# Substitutions in a minibinder against a bacterial corrinoid adenosyltransferase

Target, a bacterial corrinoid adenosyltransferase: MKIYTKTGDDGTTGLFSGDRVLKSSLRVEAYGTIDELNSVLGIISSFETENKMKEPVRKIQNLLFNLGSDLATPFHSKMSNKIVRIKNEDIEWLENQIDDYENELPSLKNFILPGGTIISAYFHNARTVCRRAERLAVKLSQEEKLNDVLIKFLNRLSDLLFVMARYANHLAAVEDVKWEK

Starting binder: GDEEAVRLLIRYGLEGDVDPEEEFLRREVDFEEVFQRLVEIEAEAKEEGDPEERRAAKYGLRQLQAIFSEQH

The two are predicted to dock like this:
């Protein structure tokens, strides 16, 4: 980490206080959390495993980049014409992926804990970060108009990440870790 | 109580327009009983050949799992 002791040598000053600080905090936290989620998926994709999750993980990473841009770009911005926004068909793709993976998984019979294989554990980490991003998007939506499909997209994505965590264990013939009282 | 929690979890999973996490936490429900009820609904839907109801029960199970994990 690099610490700068001099800023503003270029003649710029900081932003106005008050409303700018609050808006920057919520919006920055929202798309910053999307970037964090994408980084966890990057960890997952760095494992050299050839299976049917490889291409879907890459597609999720591309969708998350678009979602981050969508969150960062108000509708009235001139940049609206230059970004790709999340659409309903993206949610449908998530739902189809969930169904496809679940067709190969046993029914869930118990509460489970994150774990089993290391890849499964990282999918569960991604799931929890995704849920945090959803909560931040909900908070932001109370103060600014957002693309109305973003929250549902994040909700479905956390479902898919749960299913992919189970699928990672399934591919390795490792049982999910059962919660025991 | 618990049957209302089951219905909210299924609705939220299908619609994505209600926040059952907040409403669920305000109801004093038995997580294990609700989980078992959703397992039964999923199994019954499978036996009856009702794929839509089965899918809804699976969404509810995943939501309950997430809520349960966050409360520990």
């Amino acid at each position: 980490m690099k610490i700068y002791t001099k800023t503003g040598d270029d003649g710029t000053t900081g932003l106005f206080s008050g409303d700018r600080v609050l808006k920057s905090s919520l919006r920055v936290e929202a798309y910053g959390t999307i970037d964090e989620l994408n980084s966890v998926l990057g960890i997952i994709s760095s494992f050299e495993t050839e299976n049917k999750m490889k291409e879907p993980v890459r597609k999720i990473q591309n969708l998350l980049f678009n979602l981050g841009s969508d969150l960062a770009t108000p509708f009235h911005s001139k940049m609206s014409n230059k970004i790709v926004r999340i659409k309903n068909e993206d949610i449908e793709w998530l739902e189809n992926q969930i169904d496809d993976y679940e067709n190969e998984l046993p029914s869930l019979k118990n509460f489970i804990l994150p774990g089993g294989t290391i890849i499964s554990a990282y999918f569960h980490n991604a799931r929890t970060v995704c849920r945090r991003a959803e909560r931040l998007a909900v908070k932001l939506s109370q103060e600014e108009k957002l693309n109305d499909v973003l929250i549902k997209f994040l909700n479905r994505l956390s479902d898919l990440l749960f299913v992919m965590a189970r699928y990672a264990n399934h591919l390795a013939a490792v049982e999910d870790v059962k919660w025991e009282k | 109580g618990d049957e209302e929690a089951v219905r909210l979890l299924i609705r939220y999973g299908l619609e994505g327009d209600v926040d059952p996490e907040e409403e669920f936490l305000r109801r004093e429900v038995d997580f294990e009983e609700v989980f078992q009820r959703l397992v039964e609904i999923e199994a019954e839907a499978k036996e009856e050949g009702d794929p839509e109801e089965r899918r809804a029960a699976k969404y509810g199970l995943r939501q309950l799992q997430a809520i349960f994990s966050e409360q520990h």

None of these binders was made or tested; all structures and binding effects were computed.

## Round 1: A43->E + I67->V

Should A43->E + I67->V be made in the starting binder, the prediction ran, recognition of the target would improve. A43, in binder helix 3, had no lasting partner, whereas the longer, negatively charged glutamate formed a salt bridge with target K109. V67, in helix 4, only grazed target R131.

Backbone hydrogen bonding to target R156 also shifted from binder G13 and L14 to G16, and binder E21 lost its bridge to target R131. The new charge pair was therefore only one possible cause of the gain. This design became the reference, the best so far and the base for further substitutions.

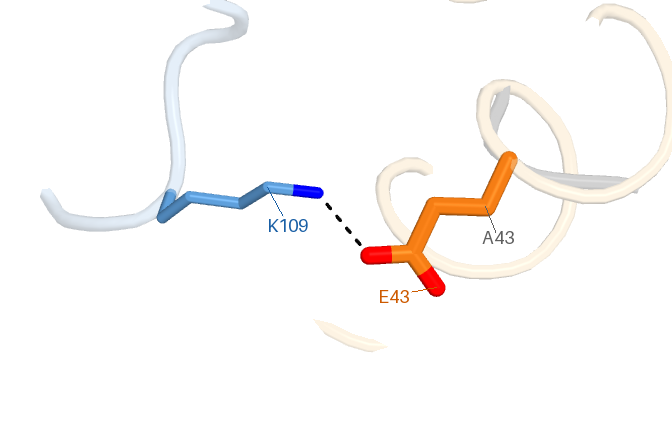
A43->E beside target K109, with the old side chain in gray, the new one in orange and the target residue in blue. In every panel, a dashed line is a polar contact in that particular model; only those that persist from model to model count as bonds in the text.

## Round 2: E43->A + R62->E

Computed for E43->A + R62->E: much weaker binding than the reference. R62, in binder helix 4, had paired with target E102 and D159 while lying against F162 and V163. Glutamate found a salt bridge to target R166, but gave up the acidic partners and brought a like charge near target E102.

Reversing the charge in this acidic patch probably did most of the harm, although A43 also surrendered the bridge to target K109. Neither substitution was kept.

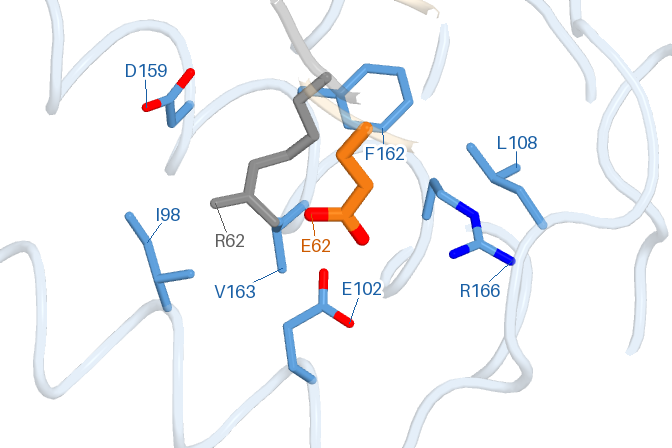
R62->E among target E102, D159, F162, V163 and R166.

## Round 3: R55->H + Q65->Y

Checked in silico, R55->H + Q65->Y looked like a major downgrade. In binder helix 4, the shorter, mostly neutral H55 lost the arginine's salt bridge to target D99. Y65 retained a hydrogen bond to the backbone of target I112, but exchanged contact with target F111 for R127. The missing charge, the bulky ring or both could have been responsible. The reference stood.

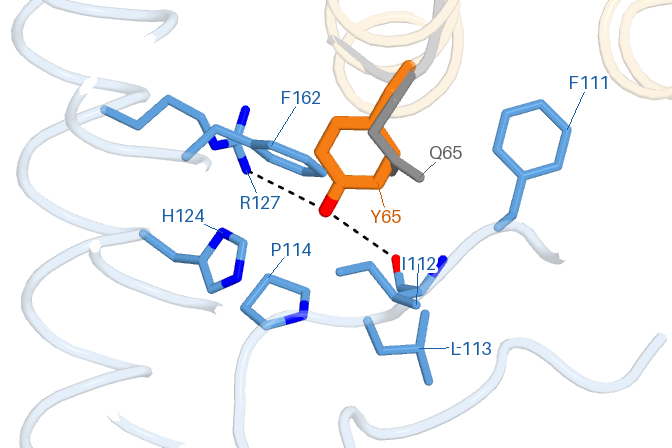
Q65->Y with target residues including F111, I112, R127 and F162.

## Round 4: D19->L + K58->R

If D19->L + K58->R were made, binding would be expected to improve. K58, in binder helix 4, had offered just a salt bridge to target E102. Arginine preserved it, rested against that residue and donated hydrogen bonds to the backbone of target E102 and L105.

Its broad guanidinium group can serve several acceptors at once, which plausibly outweighed the nearby positive charge of target R166. L19, in a binder loop, had no persistent target contact, though an indirect contribution remained possible. Both substitutions entered the reference.

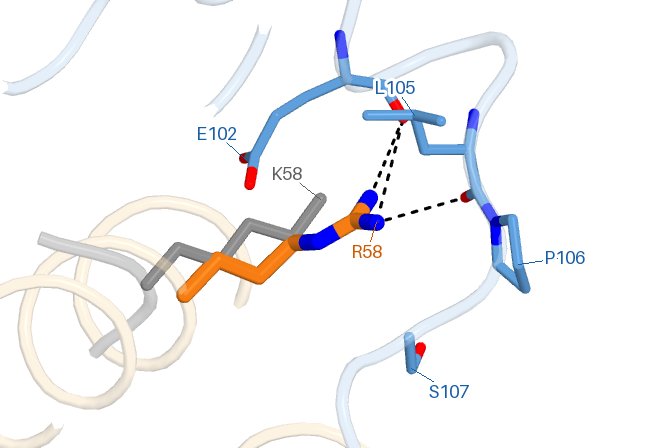
K58->R beside target E102, L105, P106 and S107.

## Round 5: F31->S + K46->R

Should F31->S + K46->R be made, recognition was predicted to deteriorate. Both positions lay in binder helix 3, and neither lysine nor arginine at 46 engaged the target. S31 still met target F111, but a small polar side chain probably covered that ring less well than phenylalanine had. The pair was dropped.

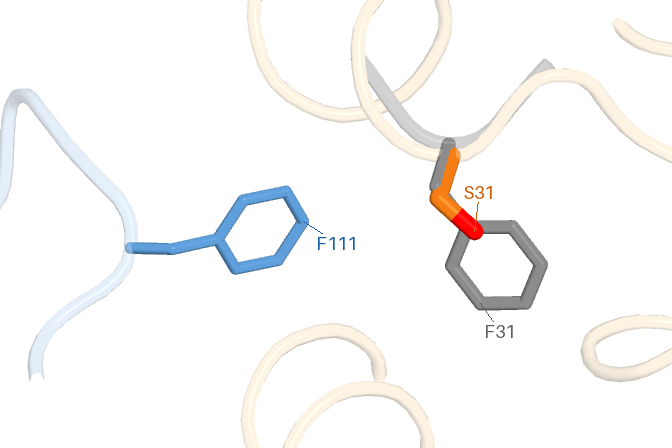
F31->S next to target F111.

## Round 6: E22->D + Q65->N

The computed result for E22->D + Q65->N was essentially unaltered binding. Position 22, in binder helix 2, had no regular target partner either way. N65, a shorter amide than glutamine, kept the hydrogen bond to the backbone of target I112 and the packing against F111 and F162, while losing its packing against I112.

Binder R58 gained a hydrogen bond to target S107, and binder L61 met target L108, perhaps in compensation. The reference was unchanged.

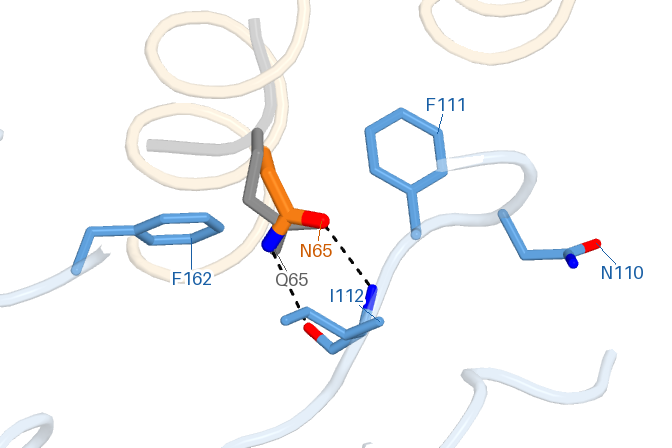
Q65->N with target N110, F111, I112 and F162.

## Round 7: F24->L + E53->L + Q65->N + S69->L

In silico, F24->L + E53->L + Q65->N + S69->L looked like an upgrade. S69, near the end of binder helix 4, had only brushed target I112, whereas leucine extended a nonpolar surface onto target L113 and P114. N65 behaved as in round 6, and binder positions 24 and 53 stayed out of the interface.

Since N65 had belonged to a neutral pair, L69 was the likeliest contributor, though it was not tried alone. All four were carried forward.

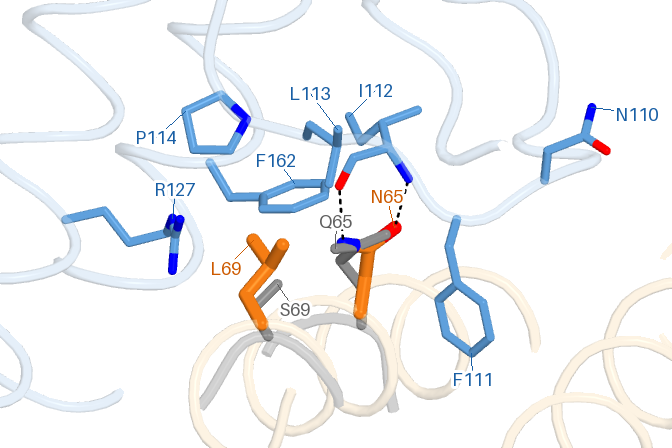
Q65->N + S69->L with target N110 through P114, R127 and F162.

## Round 8: N65->Q + E70->A

If N65->Q + E70->A were made, modelled binding would be severely compromised. E70, in binder helix 4, had formed salt bridges with target R131 and R135. Alanine carried no charge to match these arginines and hardly reached R131.

Q65 retained the hydrogen bond to the backbone of target I112. Because the two amides had seemed interchangeable in round 6, losing the glutamate was the more probable cause. The reference kept N65 and E70.

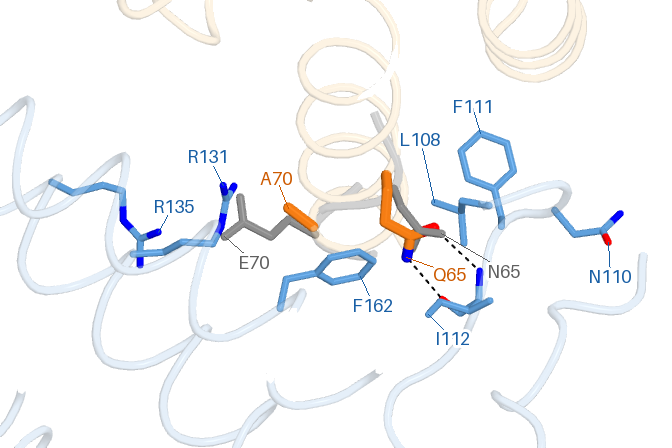
N65->Q + E70->A with target residues including F111, I112, R131 and R135.

## Round 9: E32->K + E42->G

With E32->K + E42->G, recognition of the target was expected to decline. In binder helix 3, E32 had rested against target W179 and formed a salt bridge with K181. Lysine, sharing the charge of K181, lost those contacts and merely skimmed target F111.

G42 gave up a hydrogen bond to target S107, and glycine also tends to destabilize helices. Either substitution could have hurt, and both were discarded.

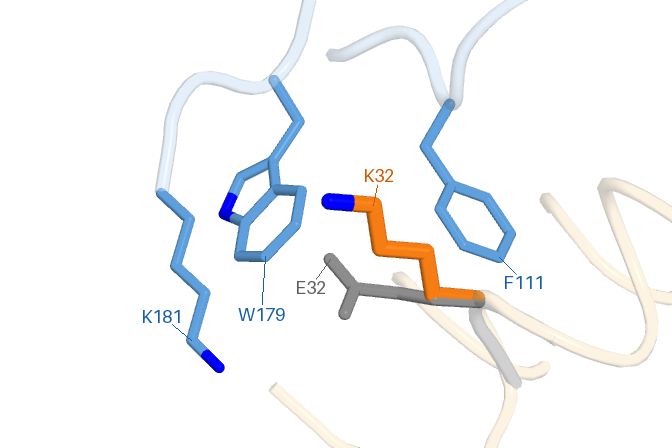
E32->K near target F111, W179 and K181.

## Round 10: R58->F + F68->L

Computed for R58->F + F68->L: far weaker binding to the target. F58 lay against target I98, E102 and V163, but its ring could not replace the arginine's salt bridge or hydrogen bonds. L68, in binder helix 4, still touched target F111 and W179 with a smaller, nonaromatic side chain.

Nonpolar contact was apparently a poor trade for the polar network at binder position 58, although L68 may have added to the cost. Neither was retained.

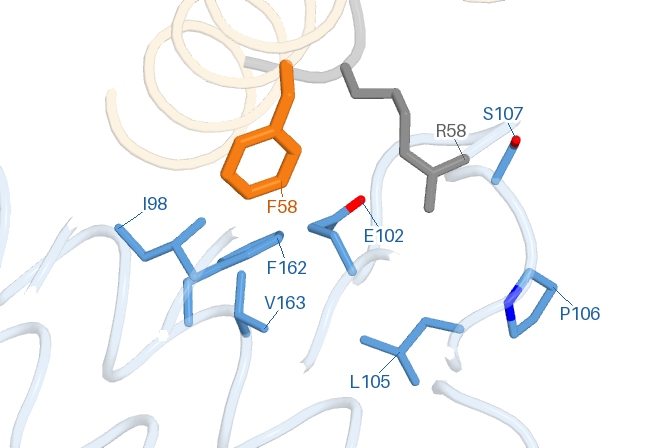
R58->F with target residues including I98, E102, L105 and V163.

## Round 11: F35->H + L69->F

Checked computationally, F35->H + L69->F came out as a downgrade. H35, in binder helix 3, met target K109, N110 and F111 just as phenylalanine had, but with a more polar ring. F69 touched target I112 and L113, leaving P114.

Poorer nonpolar fit along this target loop was one possible reading, but the contacts did not single out a cause. The reference stayed in place.

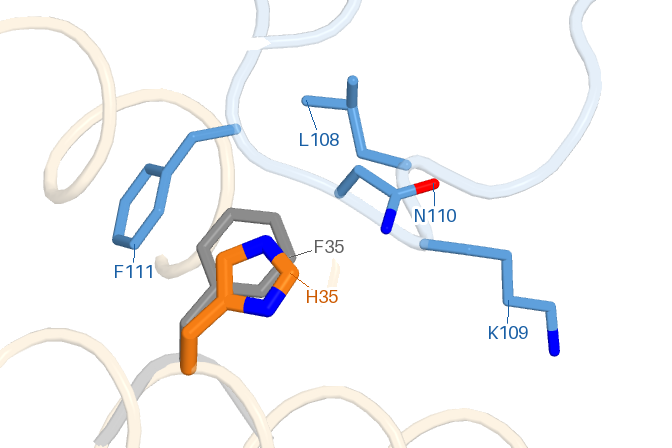
F35->H alongside target L108, K109, N110 and F111.

## Round 12: E23->Q + D30->N + E33->R + A66->V

If E23->Q + D30->N + E33->R + A66->V were made, the prediction was that binding would improve. A66, in binder helix 4, had made only glancing contact with target R127 and R131. Valine's additional methyl groups settled against target R131 and F162, plausibly filling spare room.

The other substitutions formed no lasting target contacts, but they made the binder less negative, so valine could not take sole credit. All four joined the reference.

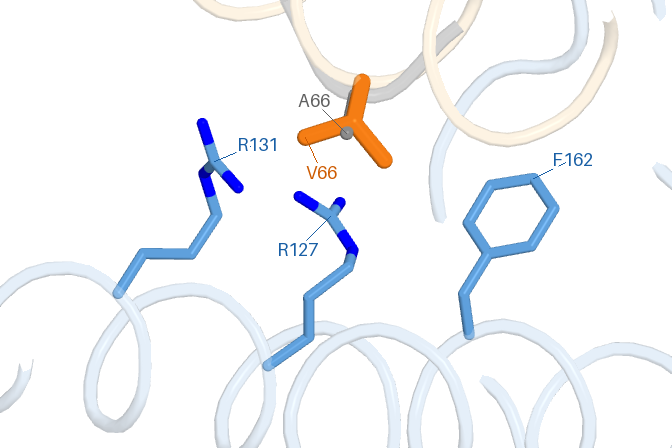
A66->V beside target R127, R131 and F162.

## Round 13: F35->I + R54->Q + L64->R + F68->L

Should F35->I + R54->Q + L64->R + F68->L be made, predicted recognition would deteriorate sharply. Binder F35 had spanned target L108 through F111, whereas isoleucine reached only F111. In helix 4, R64 put a charged side chain against that same ring in place of leucine, and L68 again removed an aromatic neighbor. Q54 lost a faint contact with target S107.

Together, the changes probably degraded the hydrophobic enclosure around target F111. None was kept.

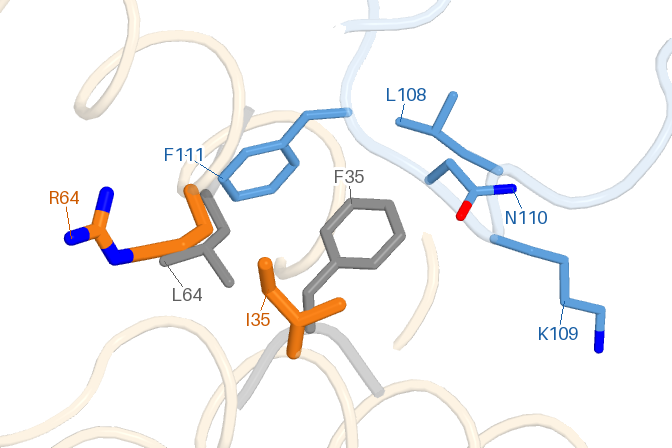
F35->I + L64->R with target L108 through F111.

## Round 14: E32->I + Y59->F + L61->V + R62->S

For E32->I + Y59->F + L61->V + R62->S, computed binding was much weaker. S62 still touched target F162 but lost the salt bridges to E102 and D159. I32 stayed against target W179 and K181 without pairing with the lysine's charge.

The other helix 4 changes seemed milder: F59 leaned more closely on target D159, and V61 remained against target L108. The lost salt bridges offered the simplest explanation, consistent with rounds 2 and 9. The reference held.

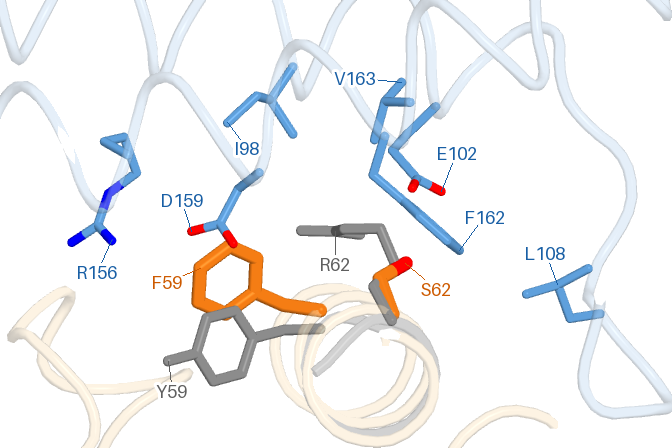
R62->S + Y59->F with target residues including E102, R156, D159 and F162.

## Round 15: E42->M + R62->Y + V66->M + F68->H

In silico, E42->M + R62->Y + V66->M + F68->H looked like a step down. Y62 lost the arginine's salt bridges but hydrogen-bonded to target E102 and covered L108, D159, F162 and V163. That coverage may explain why the drop was smaller than in the rounds with E62 or S62.

M42 lost the hydrogen bond to target S107, M66 spread onto target R127 and S158, and H68 set a more polar ring against target F111 and W179. Broader packing apparently did not repay the losses, and the set was rejected.

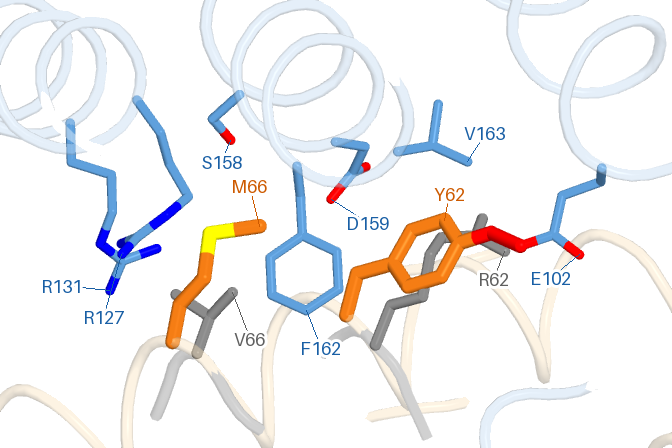
R62->Y + V66->M with target residues including E102, R127, S158, D159 and F162.

## Round 16: E43->A + L69->N

If E43->A + L69->N were made, predicted binding would be largely untouched. A43 lost the salt bridge to target K109. N69 traded contact with target L113 and P114 for a hydrogen bond to the backbone of I112. Either the new bond offset the losses, or the lost contacts had been worth little. The pair was not adopted.

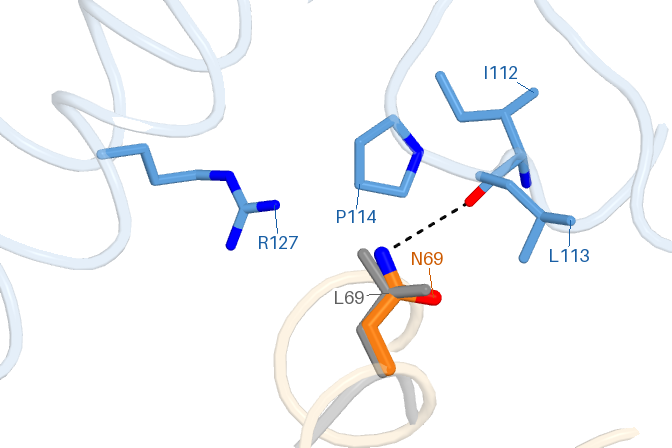
L69->N near target I112, L113, P114 and R127.

## The final design

The best design was the reference from round 12, which combined the substitutions of rounds 1, 4, 7 and 12. It was predicted to bind far better than the starting binder, with a confidently modelled interface.

Final binder: GDEEAVRLLIRYGLEGDVLPEEQLLRREVNFERVFQRLVEIEEEAKEEGDPELRRAARYGLRQLNVVFLEQH

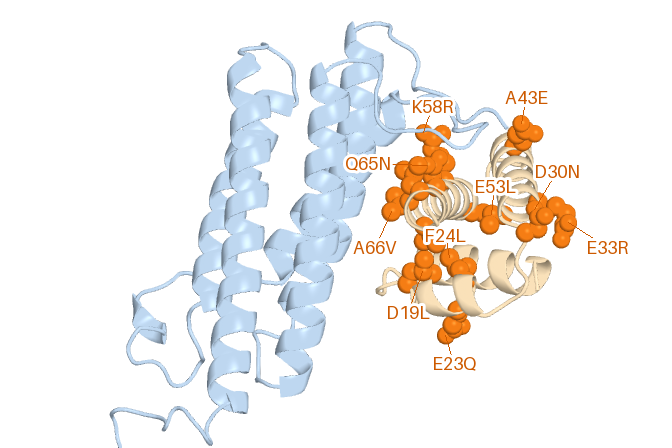
The final complex, with the target in pale blue, the binder in pale orange and side chains that differ from the start as orange spheres.

## What the predictions favored

Binder helices 3 and 4 carried most of the interface. Because substitutions came in groups, the preferences at single positions remained inferences.

The predictions favored matched charges: binder arginines at 55, 58 and 62 facing target D99, E102 and D159, and binder glutamates at 70 and 32 facing target R131 and K181, respectively. They also favored keeping binder E42 as a partner for target S107. The bridge from binder E43 appeared less important.

Around target F111, they favored large hydrophobic side chains, namely binder F31, F35, L64 and F68. Binder position 65 suited either amide, bonded to the backbone of target I112, and position 66 suited a compact valine against target R131 and F162. Binder position 69 accepted leucine for packing or asparagine for hydrogen bonding.

The changes to avoid were removing or reversing the main charges, especially at binder positions 58, 62 and 70, and placing smaller or more polar side chains around target F111.